# Mutating a nanobody against the curli assembly protein CsgC

The starting design is a 122-residue nanobody that sits across strands and loops of CsgC, a curli assembly protein from Hymenobacter, using all three CDRs and some framework. Every structure and binding change here is a computational prediction, not an observation.

Target sequence: MKRVPLVLAALLAQPGGAFVQVPVPPCQARLELTQHDQLLTVAGHCRSTAPAPAHYRYQLLVTRQSRAGRSQNSQGGEFMLLPNQDLVLSQVRVSALAHDEYQAKLLIFDLQGQIVARDSAGQGTAMH

Starting binder: QVQLVESGGGLVQAGGSLRLSCAASGRTSSVTSMGWFRQAPGKERDIVAAIALYEPITYYADSVKGRFTISRDNAKNTVYLQMNSLKPEDTAVYYCNANPVGSDSDDHYLSWGQGTQVTVSS

Here is the predicted structure of the unmutated complex.
């Protein structure tokens, strides 16, 4: 899991004692990766941090690298998120074989097409 | 796919009440919230109220708080909007929508009804 949450941070202290206002994103994107036996489930979540309902679009992309090659699974759509709601947007299930590598990305867009939240995660053999 | 049927609109005098209904059918198991929106002539469609179907979460626009109440009957796949103390500025076409998410389907769509006219005369 490789992410740095800046969610709910409305003020940051800076050198010299001044505060910089950081825009609060309207929602938080979160990937949940769960493996049981030979099945990896990737779930995309979105939790509202806005005071009013809003419509969004999302894209959940899972890339699998195996000995046979690379494959992609993509899901997307529109959704409405109520204040204080935490939704599971969709799930992708892929085979989880030894030595396979996975990368997942969740993007949340406003209706103007701007990315307002994202999360990404990788799972597989560490090769460093 | 979710089909939505709105009913309960009409003409009413200021200070009166109406109850709107929105019955959902089709693939309703993936719907997580439903809402009411309204659109007056020449204006954008604005949210009025929304309700989560499986959580105790409701929302009301400031202009309707204390006058309107959204409720649900999950056994009938129906949401209601009780509109009290109606004002001429509440005149609009009211639309129901359904928000399916978390489905195993490759497609996720917001579903809208055809709308029901509410006219409040002074």
């Amino acid at each position: 899991m490789k992410r740095v949450p800046l969610v709910l941070a409305a003020l940051l202290a800076q050198p010299g004692g001044a505060f910089v206002q950081v825009p609060v994103p309207p929602c938080q994107a979160r990937l949940e990766l769960t493996q049981h036996d030979q099945l990896l489930t990737v779930a995309g979540h979105c939790r509202s941090t806005a005071p009013a309902p809003a419509h969004y679009r999302y894209q959940l992309l899972v890339t699998r690298q195996s000995r046979a090659g690379r494959s992609q699974n993509s899901q997307g759509g529109e959704f409405m998120l109520l204040p204080n709601q935490d939704l599971v947007l969709s799930q992708v299930r892929v085979s989880a074989l030894a030595h396979d590598e996975y990368q997942a990305k969740l993007l949340i867009f406003d209706l103007q097409g701007q990315i307002v939240a994202r999360d990404s995660a990788g799972q597989g053999t560490a090769m460093h | 796919q979710v089909q939505l049927v709105e009913s309960g609109g009409g003409l009413v005098q200021a200070g009166g009440s109406l109850r709107l209904s929105c019955a959902a059918s089709g693939r309703t198991s993936s719907v997580t919230s439903m809402g009411w929106f309204r659109q007056a002539p020449g204006k954008e469609r604005d949210i009025v109220a929304a309700i989560a179907l499986y959580e105790p979460i409701t929302y009301y626009a400031d202009s309707v708080k204390g006058r309107f109440t959204i409720s649900r009957d999950n056994a009938k796949n129906t949401v209601y909007l009780q509109m009290n103390s109606l004002k001429p500025e509440d005149t609009a076409v009211y639309y129901c929508n359904a928000n399916p998410v978390g489905s195993d389907s490759d497609d996720h769509y917001l579903s809208w009804g055809q709308g029901t006219q509410v006219t409040v005369s002074s």

Numbering is sequential along each chain, with no antibody scheme. The binder's Ser33, Ala50 and Ile57 gather around target Leu82, while its Glu55 hydrogen-bonds to target Gln85. Binder Tyr59 lies against target Ala52, Pro53 and Pro83, and binder Thr32 against target Leu87. In CDR3, Val101 meets target Phe79, Leu87 and Leu89, Gly102 pairs with the backbone of target Val88 and Leu89, and Asp104 forms a salt bridge with target Arg93.

All mutations are in the binder. Each variant is built on, and compared with, the best design so far, which I call the template.

## Thr32Ser + Ser33Gly + Tyr59Phe

These changes decrease the binder's predicted affinity. Ser32 only grazes target Leu87, and Gly33 gives up target Leu82, while Phe59 keeps the tyrosine's partners. Lost CDR1 packing is a plausible cause, though no mutation is isolated.

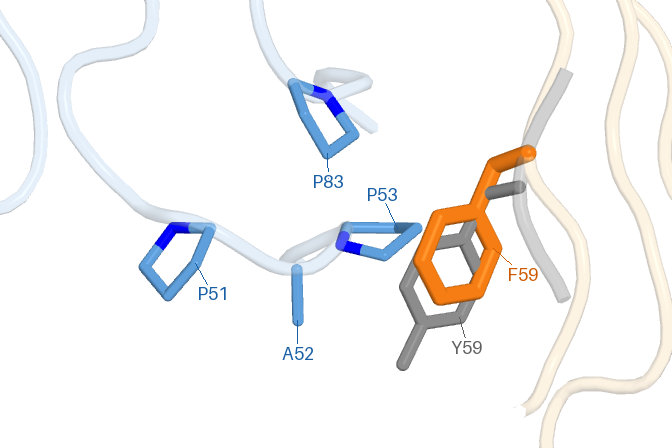
Tyr59Phe, with the old side chain gray, the new one orange, and target Pro51, Ala52, Pro53 and Pro83 blue. Throughout, dashed lines are the polar contacts of just the one model drawn; the text follows the consensus of the predictions, so the two can differ.

## Ala52Glu + Pro100Gly + Ser103Leu

Compared with the template, this variant produces far looser predicted binding. Binder Ala52 sits at the edge of target Leu82 and Gln85, where a larger, charged group might fit poorly. The variant cannot be placed reliably, so that remains a guess.

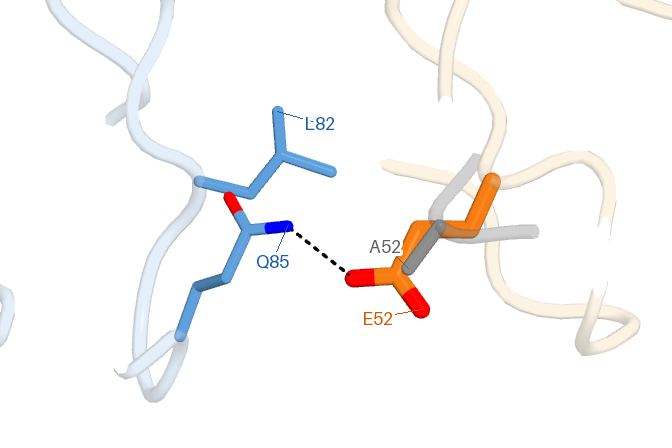
Ala52Glu beside target Leu82 and Gln85.

## Leu53Ile

The predicted effect of Leu53Ile on binding is an improvement, and it becomes the template. Neither side chain at this CDR2 position touches the target consistently, so the contacts don't explain the gain.

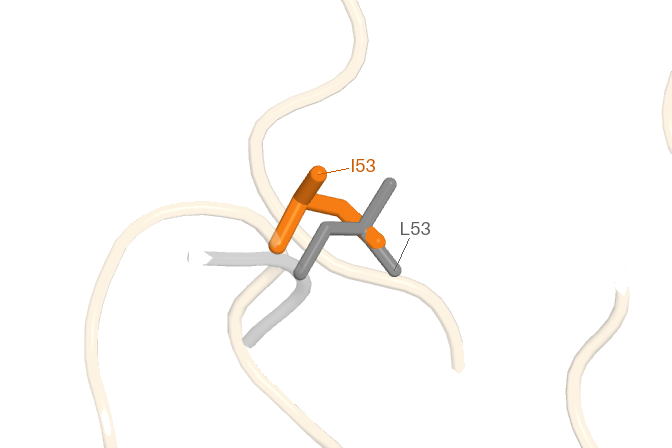
Leu53Ile, with no target residue close enough to draw.

## Thr32Arg + Gly102Asn + Ser105Thr

Where these mutations are made, modelled affinity falls sharply. Arg32 stays on target Leu87 but loses a backbone hydrogen bond to target Gln85. The pose shifts: Gly102 lies near target Gly76 and Glu78 in the current template, whereas Asn102 bonds to the backbone of target Leu89. Thr105 merely brushes target Gln75. Losing glycine's flexibility may restrict CDR3.

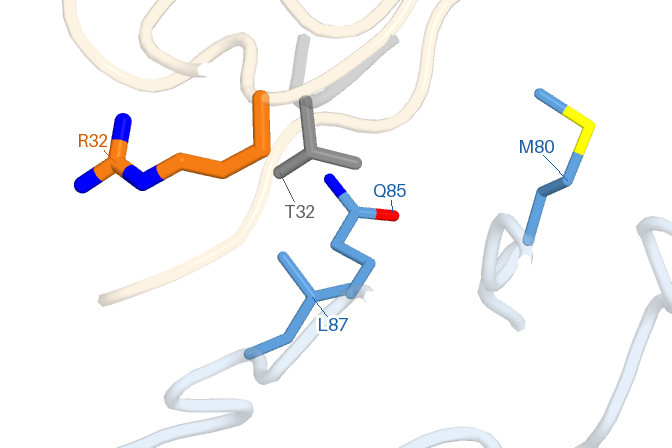
Thr32Arg near target Met80, Gln85 and Leu87.

## Pro100Ala + His108Gly

This variant gains predicted affinity and becomes the template. His108 has no lasting contact, but in a shifted pose Gly108 hydrogen-bonds through its backbone to target Tyr58 and to the backbone of target Gly76 and Glu78. Ala100 gives up the proline's faint contacts. Either mutation could free CDR3 to lie along this strand.

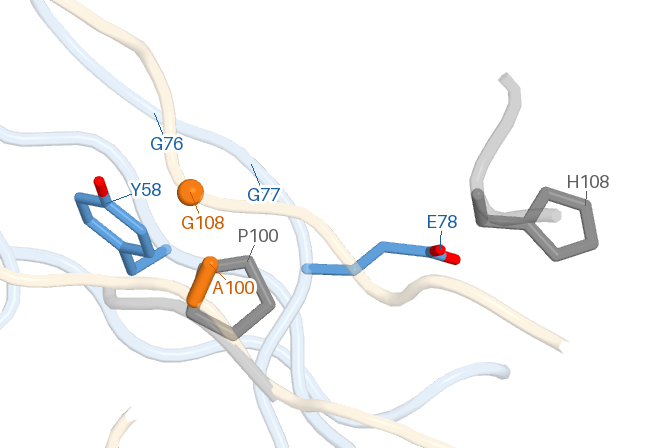
His108Gly and Pro100Ala with target Tyr58, Gly76, Gly77 and Glu78, the old binder laid onto the new pose.

## Thr32Tyr + Gly102Ser

I'd call this pair a heavy loser for predicted binding. Tyr32 adds a hydrogen bond to the backbone of target Met80. However, the template's Gly102 now makes backbone bonds to target Val88, Leu89 and Gln91, and Ser102 loses them. That close approach may leave little room for a side chain.

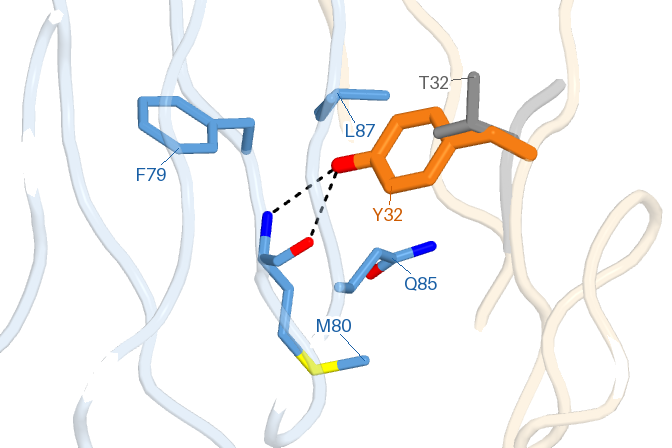
Thr32Tyr among target Phe79, Met80, Gln85 and Leu87.

## Thr32Arg

Alone, Thr32Arg leaves predicted affinity about the same and is not kept. Arginine rests on target Leu87 as threonine does, presumably through its aliphatic stem. This hints that the earlier loss with Arg32 involved its companion mutations, although the template differed.

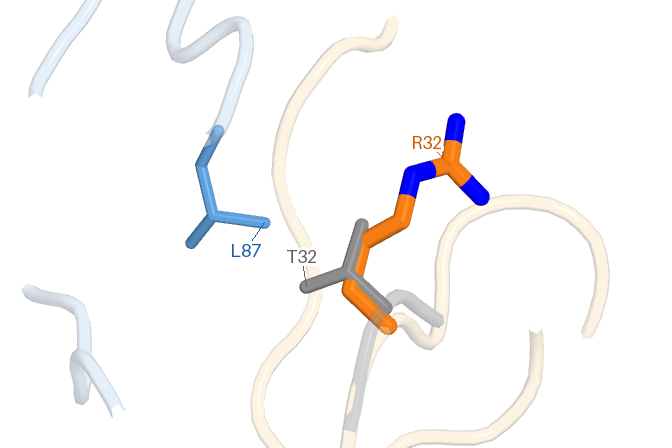
Thr32Arg next to target Leu87.

## Ser33Ala + Ile51Lys

Against the template, this pair produces looser modelled binding. Both positions touch the target only lightly, before and after, around its Leu82. Elsewhere, binder Gly102 loses its bond to target Val88. Position 51 usually faces into a nanobody's fold, so lysine might act indirectly by disturbing it.

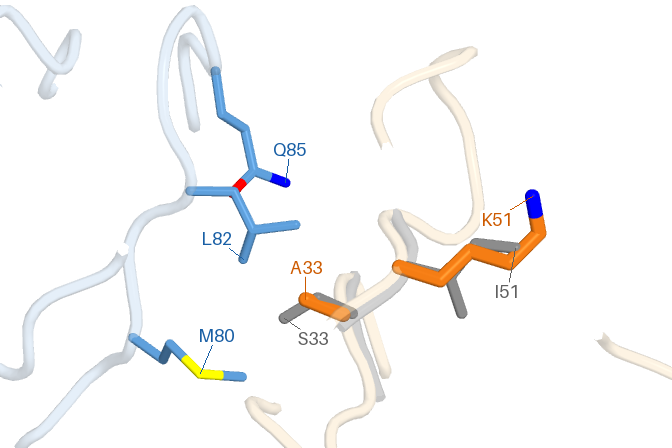
Ser33Ala and Ile51Lys near target Met80, Leu82 and Gln85.

## Ile57His + Asn97Met + Asp107Leu

The computed effect on binding is a large reduction. Ile57 fits against target Leu82 and Gln85, whereas His57 hardly reaches that loop. Met97 packs against target Met80, and Leu107 keeps packing against target Gly76 but loses the aspartate's hydrogen bond there. The added hydrophobic surface apparently cannot repay these losses.

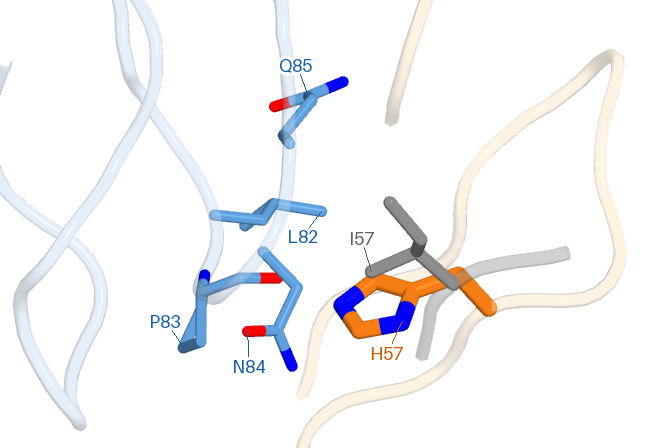
Ile57His beside target Leu82, Pro83, Asn84 and Gln85.

## Ile51Val + Ile57Thr + Asp107His

With these mutations, predicted affinity drops steeply. Val51 remains peripheral, and His107 preserves the contacts with target Gly76, although binder Gly108 loses its bond to target Tyr58. Thr57, like histidine, lets go of the packing on target Leu82 and Gln85, suggesting that this patch prefers a sizeable aliphatic partner.

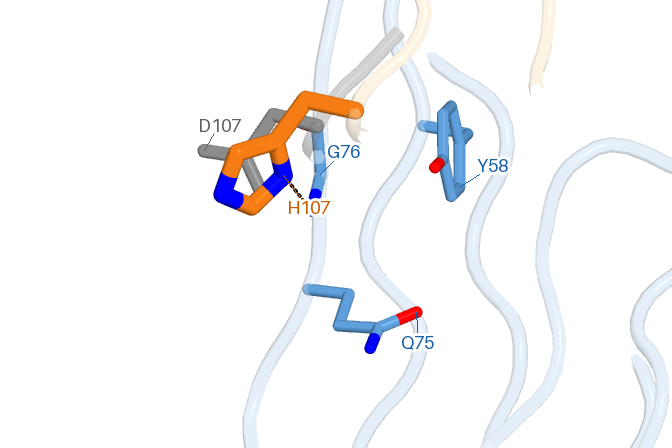
Asp107His with target Tyr58, Gln75 and Gly76.

## Thr32Asp + Tyr59Gln + Tyr109Asn

This variant loses a great deal of predicted affinity. Asp32 puts a charge against hydrophobic target Leu87, Gln59 no longer covers target Ala52, and Asn109 loses the backbone pairing with target Glu78. Any of these could contribute.

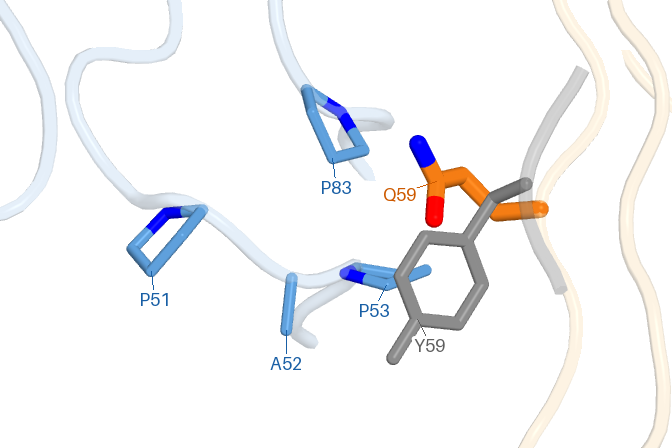
Tyr59Gln near target Pro51, Ala52, Pro53 and Pro83.

## Met34Val

I'd call Met34Val neutral for predicted binding, and the template stands. Neither residue at this CDR1 position makes a stable target contact. Binder Gly108 loses its bond to target Glu78 at no evident cost.

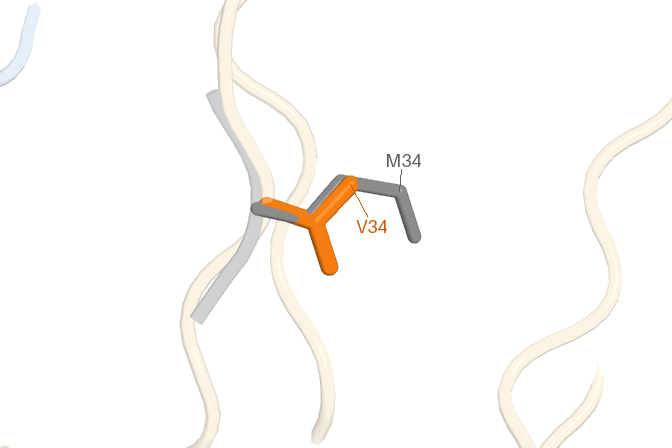
Met34Val, with no target residue near enough to show.

## Thr32Phe + Asn99Ala + Asp107Asn

These changes greatly decrease computed affinity. Phe32 keeps target Leu87, and Asn107 keeps target Gly76. Ala99 still touches target Met80, but loses the asparagine's hydrogen bond to that backbone and its packing on target Phe79. That makes position 99 my main suspect, without proof.

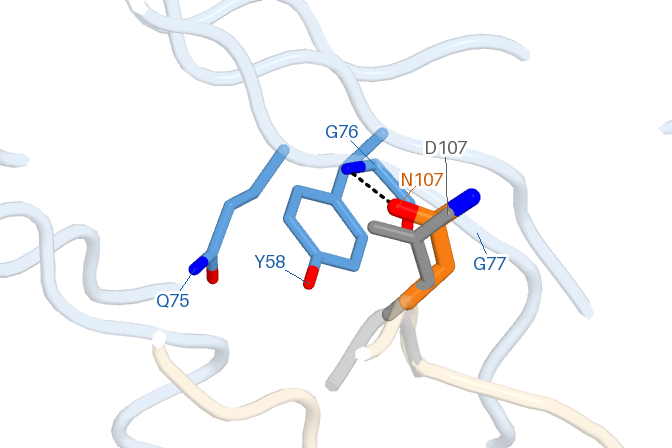
Asp107Asn beside target Tyr58, Gln75, Gly76 and Gly77.

## Ser33Leu + Ala50Ser

Relative to the template, this pair gives looser predicted binding. Leu33 reaches target Gln85 more fully than serine does, and Ser50 brings a hydroxyl to target Leu82. Meanwhile, binder Ile57 comes off that leucine and binder Thr32 off target Leu87. Crowding or added polarity could be responsible.

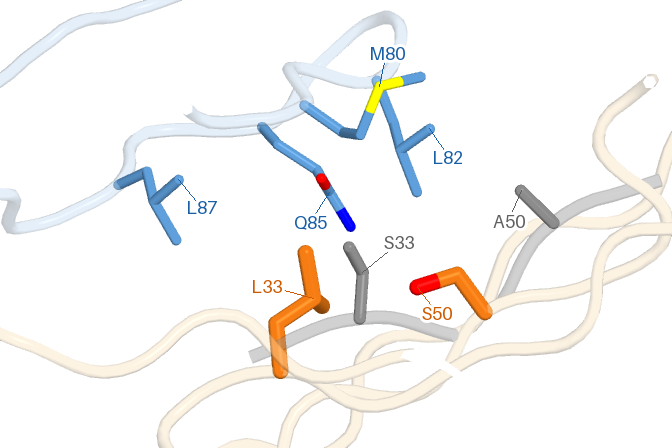
Ser33Leu and Ala50Ser with target Met80, Leu82, Gln85 and Leu87.

## Thr32Ile + Tyr59Trp

The modelled effect on binding is a reduction. Both larger residues retain their partners, Ile32 on target Leu87 and Trp59 on target Ala52, Pro53 and Pro83. CDR3, however, loses contacts with target Val88, Leu89 and Gln91, so the extra bulk may alter how the binder seats.

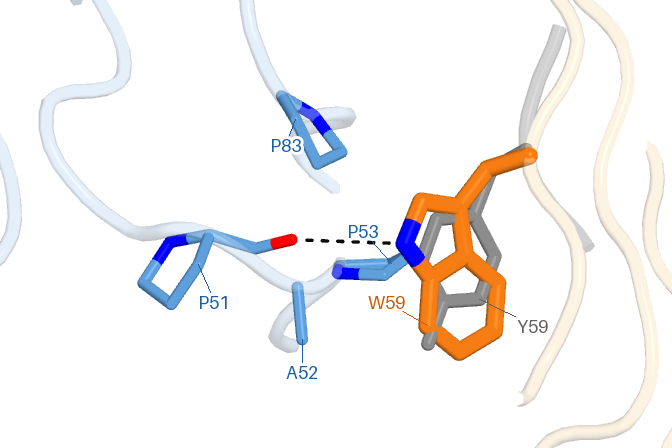
Tyr59Trp against target Pro51, Ala52, Pro53 and Pro83.

## Thr32Arg + Asp106Gly + Leu110Gly

Where these mutations are made, predicted affinity climbs, giving a new template. Arg32 stays on target Leu87. Gly110 surrenders the leucine's packing on target His55, Glu78 and Phe79, and position 106 moves from the fringe of target Gln75 and Ser90 toward target Arg57 and Glu78.

The pose shifts, with binder Asn99 now bonding to target His55, binder Val101 meeting target Phe79, and binder Gly102 pairing with the backbone of target Glu78. Since Thr32Arg alone is neutral, I infer that one or both glycines permit this rearrangement.

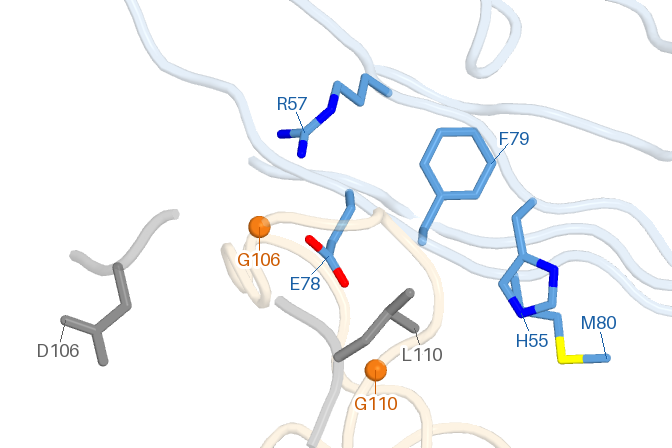
Leu110Gly and Asp106Gly with target His55, Arg57, Glu78, Phe79 and Met80, the old binder laid onto the new pose.

## Met34Val on the new template

Here the Met34Val variant loses much predicted affinity. Met34 has no steady target contact and Val34 only skims target Met80, yet the pose shifts and the new contacts of binder Asn99, Val101 and Gly102 disappear. Methionine may support this CDR3 arrangement from within the fold, a role the previous template apparently didn't need.

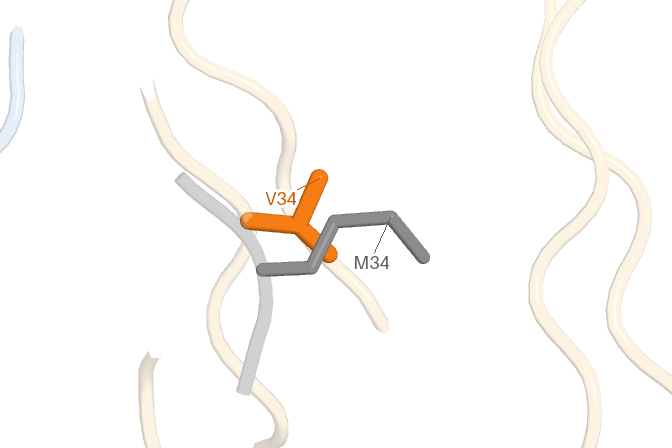
Met34Val, with no target residue within drawing range.

## What CsgC wants from a binder

The best design is Thr32Arg + Leu53Ile + Pro100Ala + Asp106Gly + His108Gly + Leu110Gly. It is predicted to bind far better than the start, with a confidently modelled interface.

Final binder: QVQLVESGGGLVQAGGSLRLSCAASGRTSSVRSMGWFRQAPGKERDIVAAIAIYEPITYYADSVKGRFTISRDNAKNTVYLQMNSLKPEDTAVYYCNANAVGSDSGDGYGSWGQGTQVTVSS

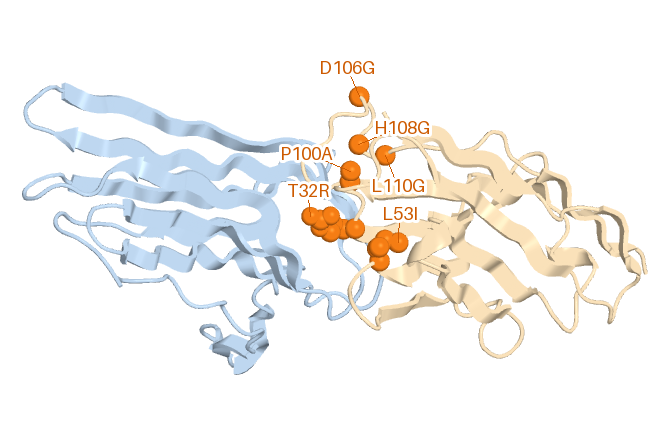
The final complex, with the target pale blue, the binder pale orange, and side chains that differ from the start as orange spheres.

The predictions favor nonpolar cover for the target's loops: binder Ala50 and Ile57 on target Leu82, binder Ile47 on target Pro53, and binder Tyr59 across target Ala52, Pro53 and Pro83. Binder Glu55 adds a hydrogen bond to target Gln85, and either threonine or arginine at binder position 32 suits target Leu87.

They also favor a glycine-rich CDR3 whose backbone can reach a target strand. Binder Gly102, Ser103 and Ser105 hydrogen-bond to target Glu78, and binder Asp104 forms a salt bridge with target Arg57 despite lying near that glutamate. Polar binder Asn99 bonds to target His55. Hydrophobic binder Val101 covers target Phe79 and Leu89, and aromatic binder Tyr109 covers target His55 and Leu111.

The predictions disfavor variants with a side chain at binder position 102, a polar residue at 57, or replacements of Ser33, Tyr59 or Asp107, though all that evidence comes from combined mutations. They also favor keeping binder Met34, which shows why a neutral mutation needs retesting once the pose changes.